# Fitting a minibinder to a Shewanella SH3 domain-containing protein

A phenylalanine projected from a helix of the target, an SH3 domain-containing protein from Shewanella, and both helices of a 67-residue minibinder gathered around its ring.

Target sequence: MPLLVGSILIVFQQNYEHITAHLSKAKDVESLKTLVTNGNILSISGNWAVVTTNSLNFRKEAGLSSTILANLKLGEPVEVIDDMGQDWLYVRAMIDDEIKSGWIHKDYVVSIKPSPRKSN

Starting binder sequence: DNEENLSFEEQIARLEQYLQIGHIFYEKVKKAKDKESKEALNYIKVMLSYLKRAIKAHKRVMKILNQ

The two are predicted to dock like this:
């Protein structure tokens, strides 16, 4: 039913707006302002990205011919360790409840931005 | 995964991450030509998973702030 998807999007939007507005109005203003506006703790320390394809090959080396060690799923977060400025990212990912390092193709992830920071 | 024991700072960082990831897939659903395609339904599943995580993290943050 087409209305089901529309209703789900509205539920998401309403919760997203509620939580973000609520955080900006929290009663412990000094503590929360420091965390949110300075970005030092709210920054997801390091560079993070999220997998945007259903199955992303996690490889031993940078390259399409390299051995596939695992597959990352849609929505899975990865920590970017090294961005060589080419097609490949060296990342740390959770695979079978273990943290492993390997290579993924840049086209299949989207960077997660750090928290907004306000400069004077 | 025991998020209840995370520090206040870690709870906030995870809440921010969950909201950002959820919003990425929310936008993909909105831009999808066929919102009932398998591709779009997969985006919706991920979006809702992160929304659920965000709501839980938000509740934990509010417990800390109200103590």
């Amino acid at each position: 039913m087409p209305l089901l998807v529309g209703s789900i999007l509205i539920v998401f939007q309403q919760n997203y707006e509620h939580i973000t507005a609520h955080l900006s109005k929290a009663k412990d203003v000094e503590s929360l302002k420091t965390l949110v506006t300075n970005g030092n703790i709210l920054s997801i320390s390091g560079n993070w990205a999220v997998v945007t394809t259903n199955s992303l090959n996690f490889r031993k080396e940078a390259g399409l011919s390299s051995t596939i060690l695992a597959n990352l799923k849609l929505g899975e977060p990865v920590e970017v360790i090294d961005d060589m400025g080419q097609d490949w990212l060296y990342v740390r990912a959770m695979i079978d409840d273990e943290i492993k390092s390997g290579w993924i193709h840049k086209d299949y992830v989207v960077s997660i931005k750090p928290s907004p920071r306000k400069s004077n | 995964d025991n998020e209840e024991n995370l520090s206040f700072e870690e709870q906030i960082a995870r809440l921010e991450q969950y909201l950002q990831i959820g919003h990425i897939f929310y936008e993909k659903v909105k831009k999808a030509k066929d919102k009932e395609s398998k591709e779009a339904l997969n985006y919706i599943k991920v979006m809702l998973s992160y929304l659920k995580r965000a709501i839980k993290a938000h509740k934990r943050v509010m417990k800390i702030l109200n103590q």

That ring, the target's Phe12, lay on a largely hydrophobic helical face. The binder also covered a patch of target strands and loops around Val50, Thr52, Leu74 and Gly75.

All structures here were computed, as was every verdict on whether binding rose, fell or held; nothing was measured. Each trial mutated the binder and compared it with the best design so far, called the reference.

## 1. Gln20→Trp

Under the Gln20→Trp variant, interaction with the target was predicted to be strongly disfavoured. Gln20, in the binder's first helix, had rested on the target's Ile112 and hydrogen-bonded to the backbone of Lys113. With tryptophan, no reliable complex emerged, perhaps because the rigid indole was too bulky for this edge of the site.

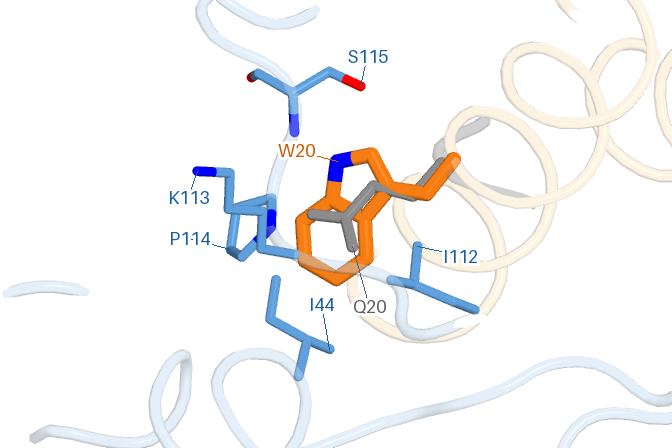
Gln20→Trp near the target's Ile112 and Lys113, with the old side chain gray, the new one orange and target residues blue. The close-ups each come from a single predicted structure, whose polar contacts are dashed; a bond that most other predictions lack is treated as absent in the text.

## 2. Lys28→Leu

Relative to the reference, Lys28→Leu was predicted to benefit binding. Both side chains lay against the target's Thr52 from the first helix. Leucine plausibly offered the threonine's methyl group a better nonpolar partner, without bringing a charge into the contact. This variant became the reference.

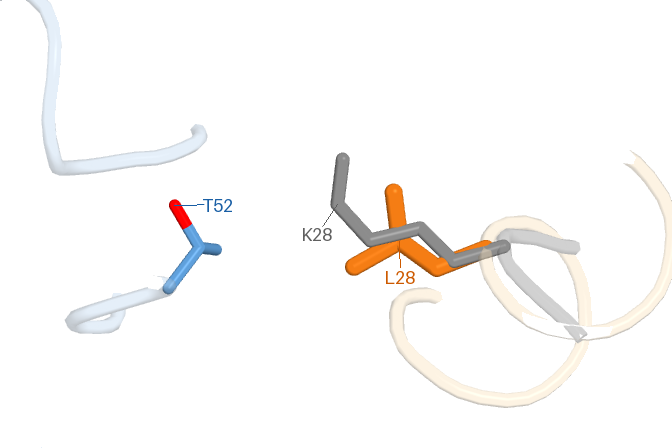
Lys28→Leu beside the target's Thr52.

## 3. Asn42→Asp

The computed binding outlook for Asn42→Asp was positive. Asn42, in the second helix, had only grazed the target's Asn54 and Leu74. Aspartate formed a hydrogen bond to Asn54, and a carboxylate's strength as an acceptor may explain the gain. Elsewhere, the binder's Glu9 picked up a contact with the target's Leu42. Asp42 joined Leu28 in the reference.

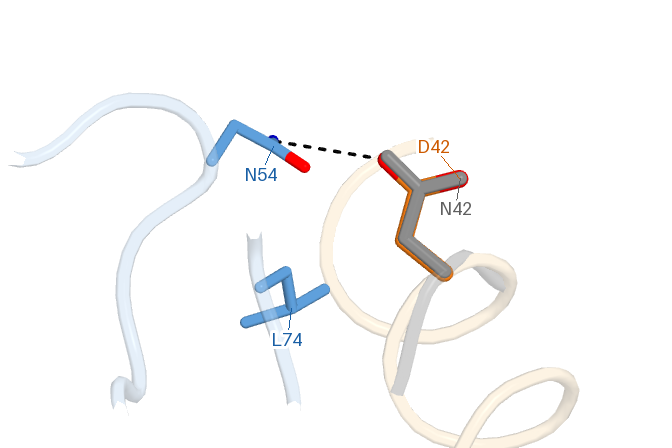
Asn42→Asp with the target's Asn54 and Leu74.

## 4. Ile55→Leu

With Ile55→Leu, predicted binding stayed put. Either isomer, on the second helix, merely brushed the target's Asn15 and Ile19, so moving the branch point probably changed little. The reference kept isoleucine.

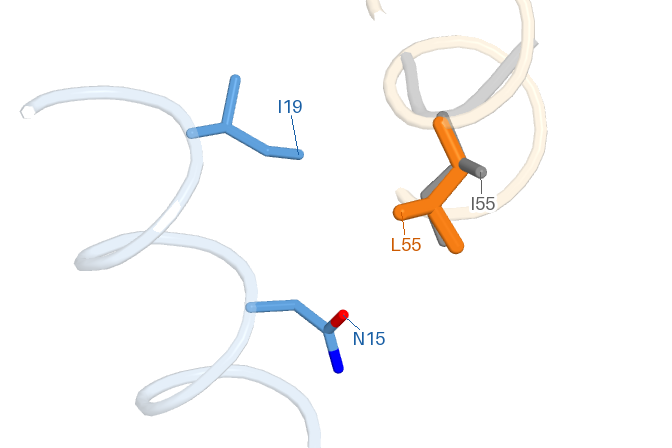
Ile55→Leu near the target's Asn15 and Ile19.

## 5. Gln20→Glu

Under Gln20→Glu, the modelled interaction was essentially unaffected. Glutamate still touched the target's Ile112 but lost Lys113, including the backbone hydrogen bond. The binder's Glu36 also lost its bond to the backbone of the target's Met1. Since a side chain of similar size was tolerated without the Lys113 bond, bulk seemed the likelier trouble with tryptophan. Gln20 stayed.

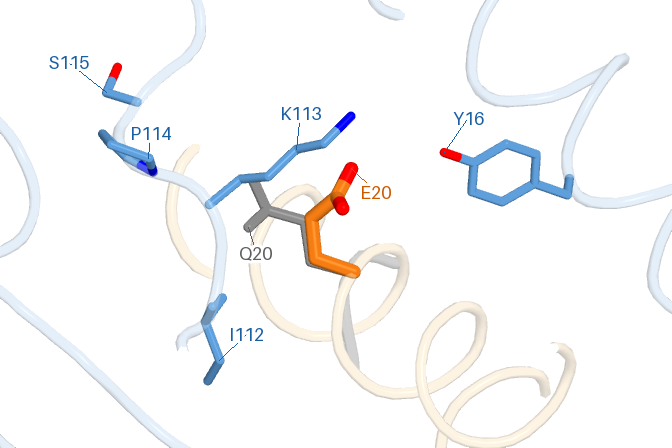
Gln20→Glu beside the target's Ile112 and Lys113.

## 6. Phe25→Tyr + Tyr26→Trp

Phe25→Tyr + Tyr26→Trp was expected to be highly detrimental to binding. In the first helix, Phe25 had nestled among the target's Val50, Thr52, Leu74 and Gly75, while Tyr26 had covered Leu9, Phe12 and Gln13. The variant could not be placed with confidence. An added hydroxyl or a larger ring could each have crowded a close fit, but their effects could not be separated.

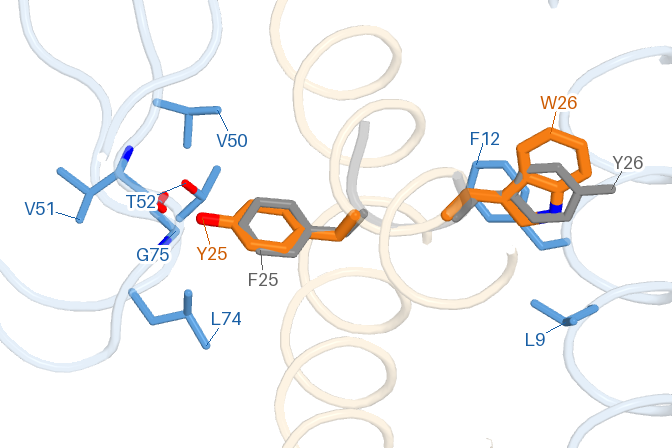
Phe25→Tyr + Tyr26→Trp laid onto the earlier design's pose, with the target's Leu9, Phe12, Val50, Thr52, Leu74 and Gly75.

## 7. Asp42→Ile

For Asp42→Ile, the predicted binding outlook was sharply negative. Isoleucine leaned on the target's Leu74 but could not hydrogen-bond to Asn54, and the binder's Gln20 lost its backbone bond as well. Taken with the asparagine result, this suggested that the position needed a good polar partner for Asn54 more than extra hydrophobic surface.

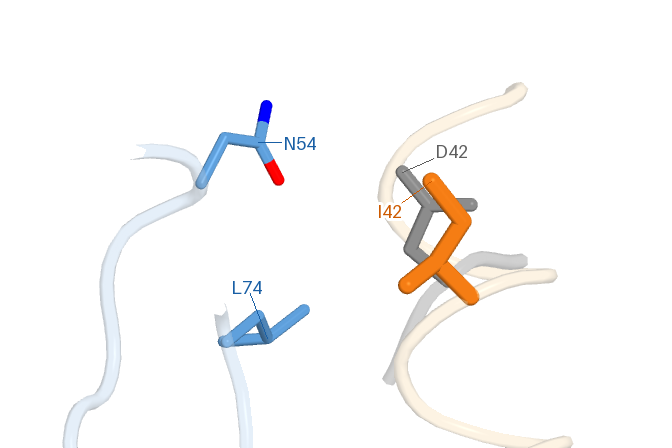
Asp42→Ile between the target's Asn54 and Leu74.

## 8. Ile24→Leu + Lys35→Glu

With Ile24→Leu + Lys35→Glu, computed binding went down. Position 24, in the first helix, still met the target's Val50 and Val110, and position 35, in the connecting loop, still met Val5. However, the binder's Phe25 and Leu28 both lost the target's Thr52. A reshaped side chain at 24 might have displaced its neighbours, although the charge reversal at 35 could also have contributed.

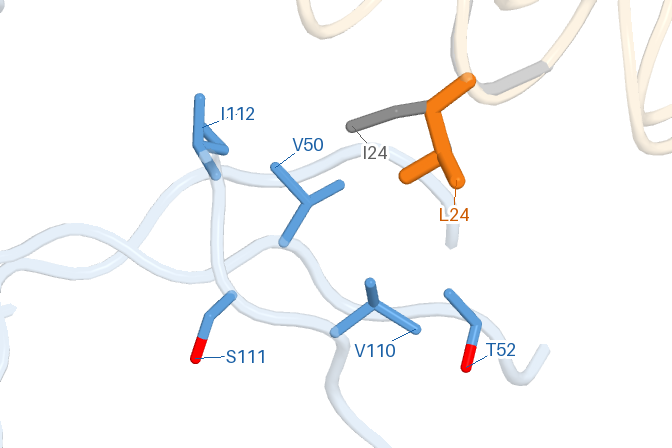
Ile24→Leu with the target's Val50, Thr52 and Val110.

## 9. Phe8→Lys + Ala13→Lys

Under Phe8→Lys + Ala13→Lys, interaction was predicted to be heavily disfavoured. Both positions lay early in the first helix. Phe8 had made no lasting target contact, whereas Lys8 formed a salt bridge with the target's Glu30. Lys13 touched the target's Ile44, as alanine had. Meanwhile, the binder's His58 lost its hydrogen bond to the target's His22. Whichever mutation did the harm, a new salt bridge did not rescue the pair.

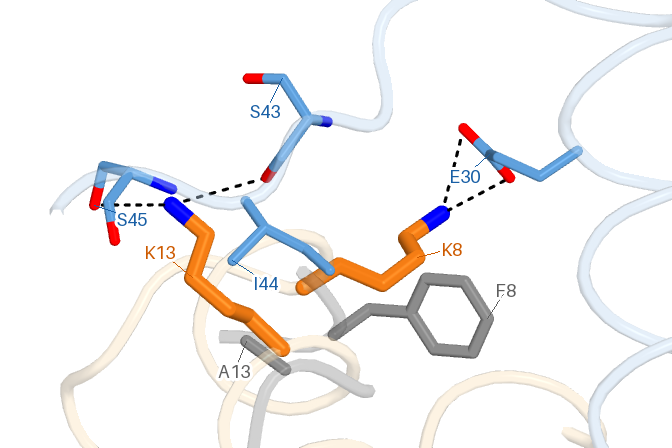
Phe8→Lys + Ala13→Lys near the target's Glu30 and Ile44.

## 10. His58→Asp

Compared with the reference, His58→Asp was likely detrimental to binding in the model. From the second helix, aspartate preserved the contacts with the target's Ile19 and His22, hydrogen bond included. The binder's Phe8 and Ile12 even gained contact with the target's Ala26. The contacts did not explain the decline, though a charged group may have suited Ile19 less than a ring did.

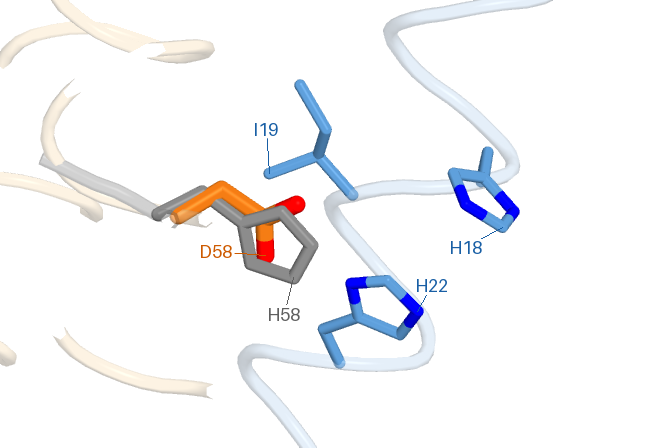
His58→Asp facing the target's Ile19 and His22.

## 11. His23→Ile

The modelled binding outlook for His23→Ile was neutral. Like histidine, isoleucine sat in the first helix against the target's Phe12 and Tyr16, suggesting that these aromatics did not require a ring as their partner. The binder's Glu36 gained contact with the target's Pro2 and lost its bond to Met1. His23 was retained.

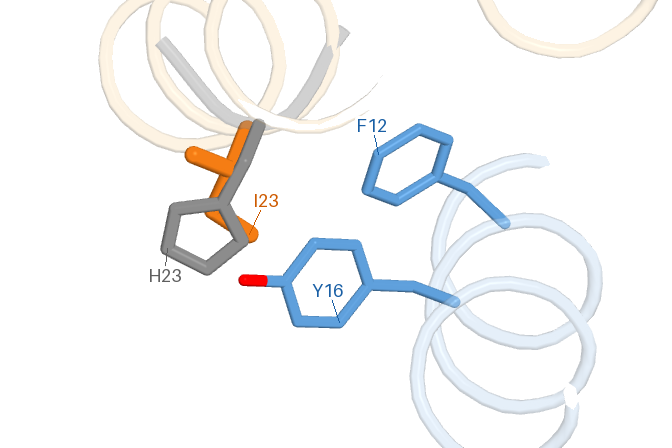
His23→Ile against the target's Phe12 and Tyr16.

## 12. Glu36→Asp

With Glu36→Asp, predicted binding fell. From the binder's loop, glutamate had touched the target's Met1 and hydrogen-bonded to its backbone. Aspartate, shorter by a methylene, kept the contact but not the bond. Reach may have mattered, although the same bond had vanished without penalty in trials 5 and 11.

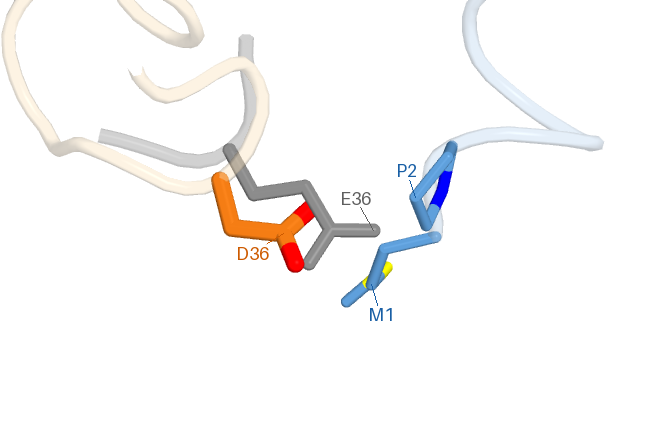
Glu36→Asp beside the target's Met1 and Pro2.

## 13. Glu9→Asn

Under Glu9→Asn, the computed interaction was disfavoured. This first-helix position shifted from the target's Leu42 to Ile41, but the Leu42 contact had also disappeared in neutral trial 11, so the shift explained little. Asparagine's poorer helix propensity was one possible cause.

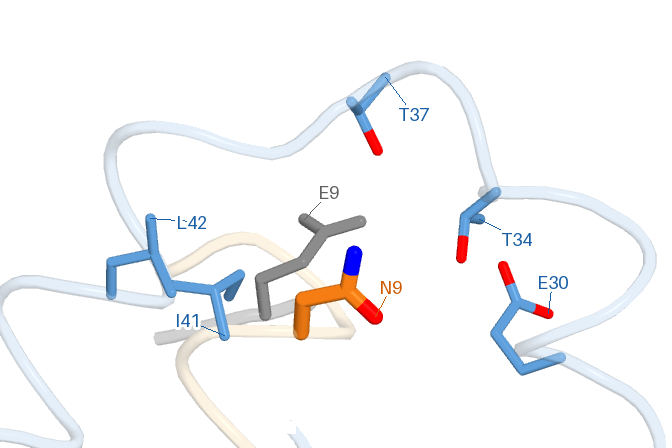
Glu9→Asn near the target's Ile41 and Leu42.

## 14. Leu19→Tyr + Met47→Phe

Leu19→Tyr + Met47→Phe was predicted to be detrimental to binding. In the first helix, Tyr19 kept the target's Tyr16 but lost Ile19. In the second, Phe47 kept the target's Phe12 but exchanged Leu9 for Ile8. The binder's His23 and Tyr26 also lost contacts along that target helix. Rigid rings perhaps fitted it less well than aliphatic chains, though neither mutation was tested alone.

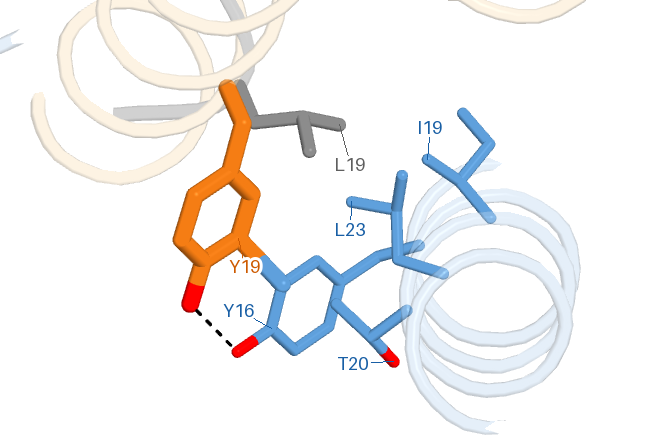
Leu19→Tyr with the target's Tyr16 and Ile19.

## 15. Phe25→Leu

For Phe25→Leu, the expected binding outlook was strongly negative. Phenylalanine had spanned the target's Val50, Thr52, Leu74 and Gly75, whereas leucine scarcely reached even Leu74. Glycine has no side chain and leaves room for a flat ring to lie close to the backbone. Leucine, although hydrophobic, apparently could not fill that space.

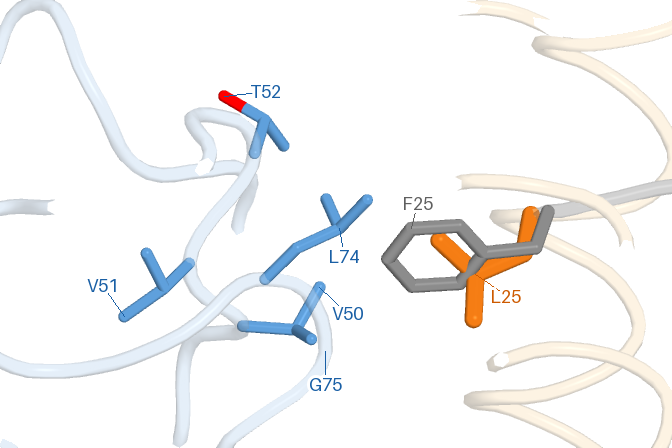
Phe25→Leu over the target's Val50, Thr52, Leu74 and Gly75.

## 16. Glu36→Ala

With Glu36→Ala, predicted binding dropped steeply. Alanine removed both the carboxylate and most of the chain that had met the target's Met1, and no dependable binding arrangement was found. Aspartate had cost less, which suggested that length and charge both helped, whether at the target or within the binder's own loop.

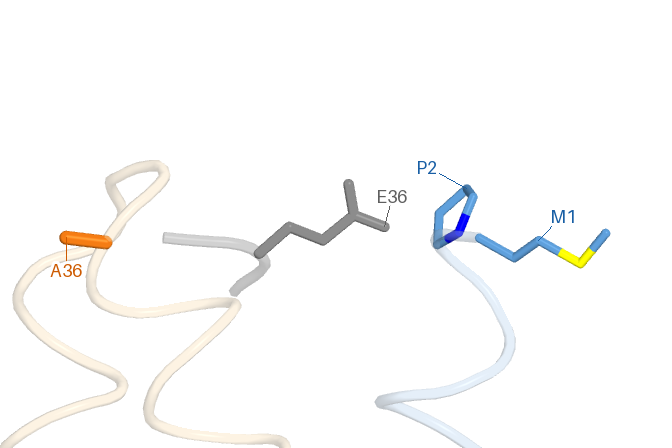
Glu36→Ala laid onto the earlier design's pose, near the target's Met1 and Pro2.

## 17. Gln17→Met + His23→Lys

Under Gln17→Met + His23→Lys, interaction was predicted to be favoured. In the reference's first helix, Gln17 had only skimmed the target's Trp48 and Pro77. Methionine settled against Ile44, Trp48 and Ile112, a hydrophobic cluster suited to its flexible, nonpolar chain. Lys23 maintained contact with the target's Phe12 and Tyr16, where its charge could interact with the rings. The binder's Gln20 lost its backbone hydrogen bond. Neither mutation could be credited alone, and both entered the reference.

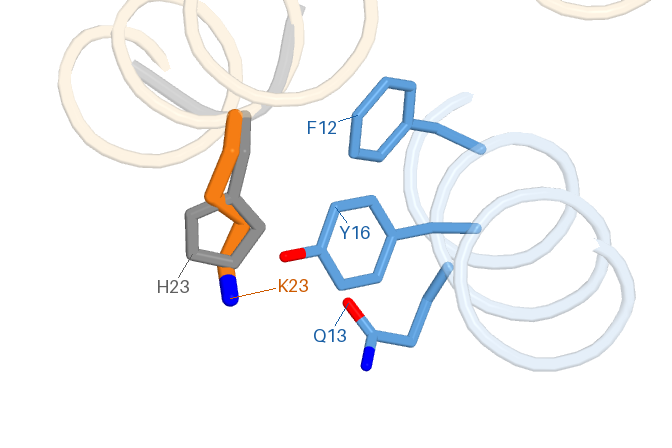
His23→Lys with the target's Phe12, Gln13 and Tyr16.

## 18. Glu3→Asp

Relative to the reference, Glu3→Asp was computed to be neutral for binding. Neither acid, in the binder's N-terminal loop, held a lasting target contact, which probably explained the indifference. Small packing changes along the second helix had no evident net effect, and Glu3 remained.

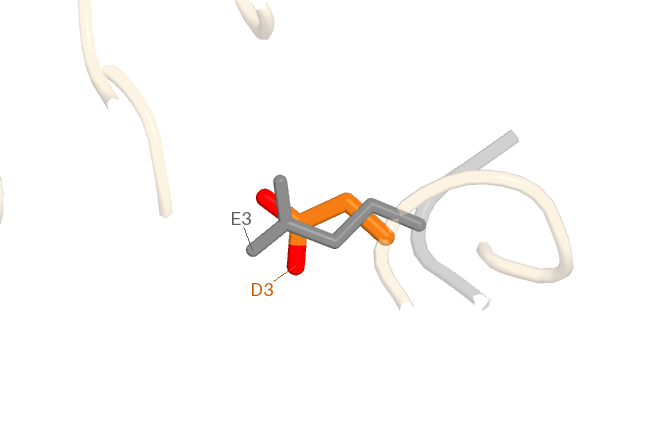
Glu3→Asp, with no target residue close enough to be drawn.

## 19. Ile24→Phe

The predicted binding outlook for Ile24→Phe was decidedly negative. Isoleucine had fitted against the target's Val50, Val110 and Ile112. Phenylalanine kept only Val110 and moved onto Thr52, which the binder's Phe25 and Leu28 both lost. Hydrogen bonds regained by the binder's Gln20 and Tyr26 did not compensate. The same Thr52 losses had accompanied Leu24 in trial 8, suggesting that isoleucine's shape let its neighbours seat properly.

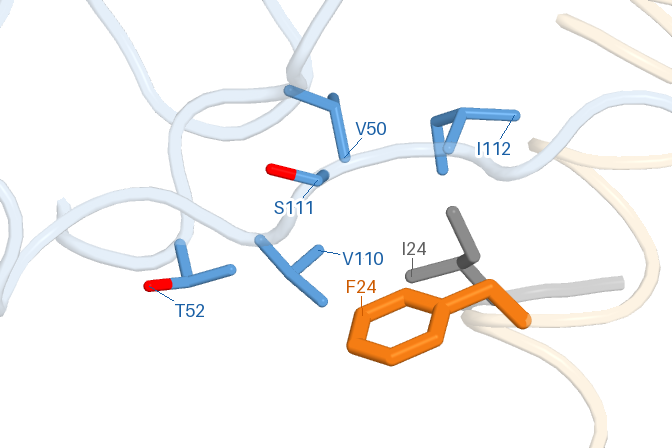
Ile24→Phe among the target's Val50, Thr52, Val110 and Ile112.

## The best design

The reference set in trial 17 was the best overall. It carried Gln17→Met + His23→Lys + Lys28→Leu + Asn42→Asp, had a confidently modelled interface and was predicted to bind far better than the starting design.

Final binder sequence: DNEENLSFEEQIARLEMYLQIGKIFYELVKKAKDKESKEALDYIKVMLSYLKRAIKAHKRVMKILNQ

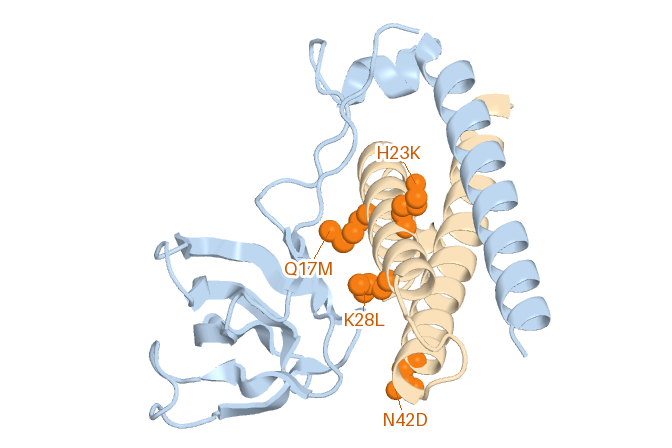
The final complex, with the target pale blue, the binder pale orange and side chains that differ from the start as orange spheres.

## What the target wanted

On the target's strands, the predictions favoured closely fitted hydrophobic side chains from the binder: Phe25 over Val50 and Gly75, Ile24 against Val50, Val110 and Ile112, and Leu28 on Thr52. Met17, reaching the target's Trp48, was favoured together with Lys23. The binder's Leu19, Tyr26 and Met47 covered the helical face around the target's Phe12 and Tyr16, while position 23 accepted varied chemistry.

Among polar residues, the predictions favoured the binder's Asp42 opposite the target's Asn54, a full-length Glu36 at Met1, and His58 beside Ile19 and His22. Glutamate was preferred to asparagine at binder position 9.

They argued against large rings at binder positions 20 and 24, leucine at 25, isoleucine at 42 and shorter chains at 36. Paired aromatic replacements at 25 and 26 or at 19 and 47, and paired lysines at 8 and 13, also fared poorly. Added bulk or a new polar contact was no guarantee of better predicted binding when the surrounding fit suffered.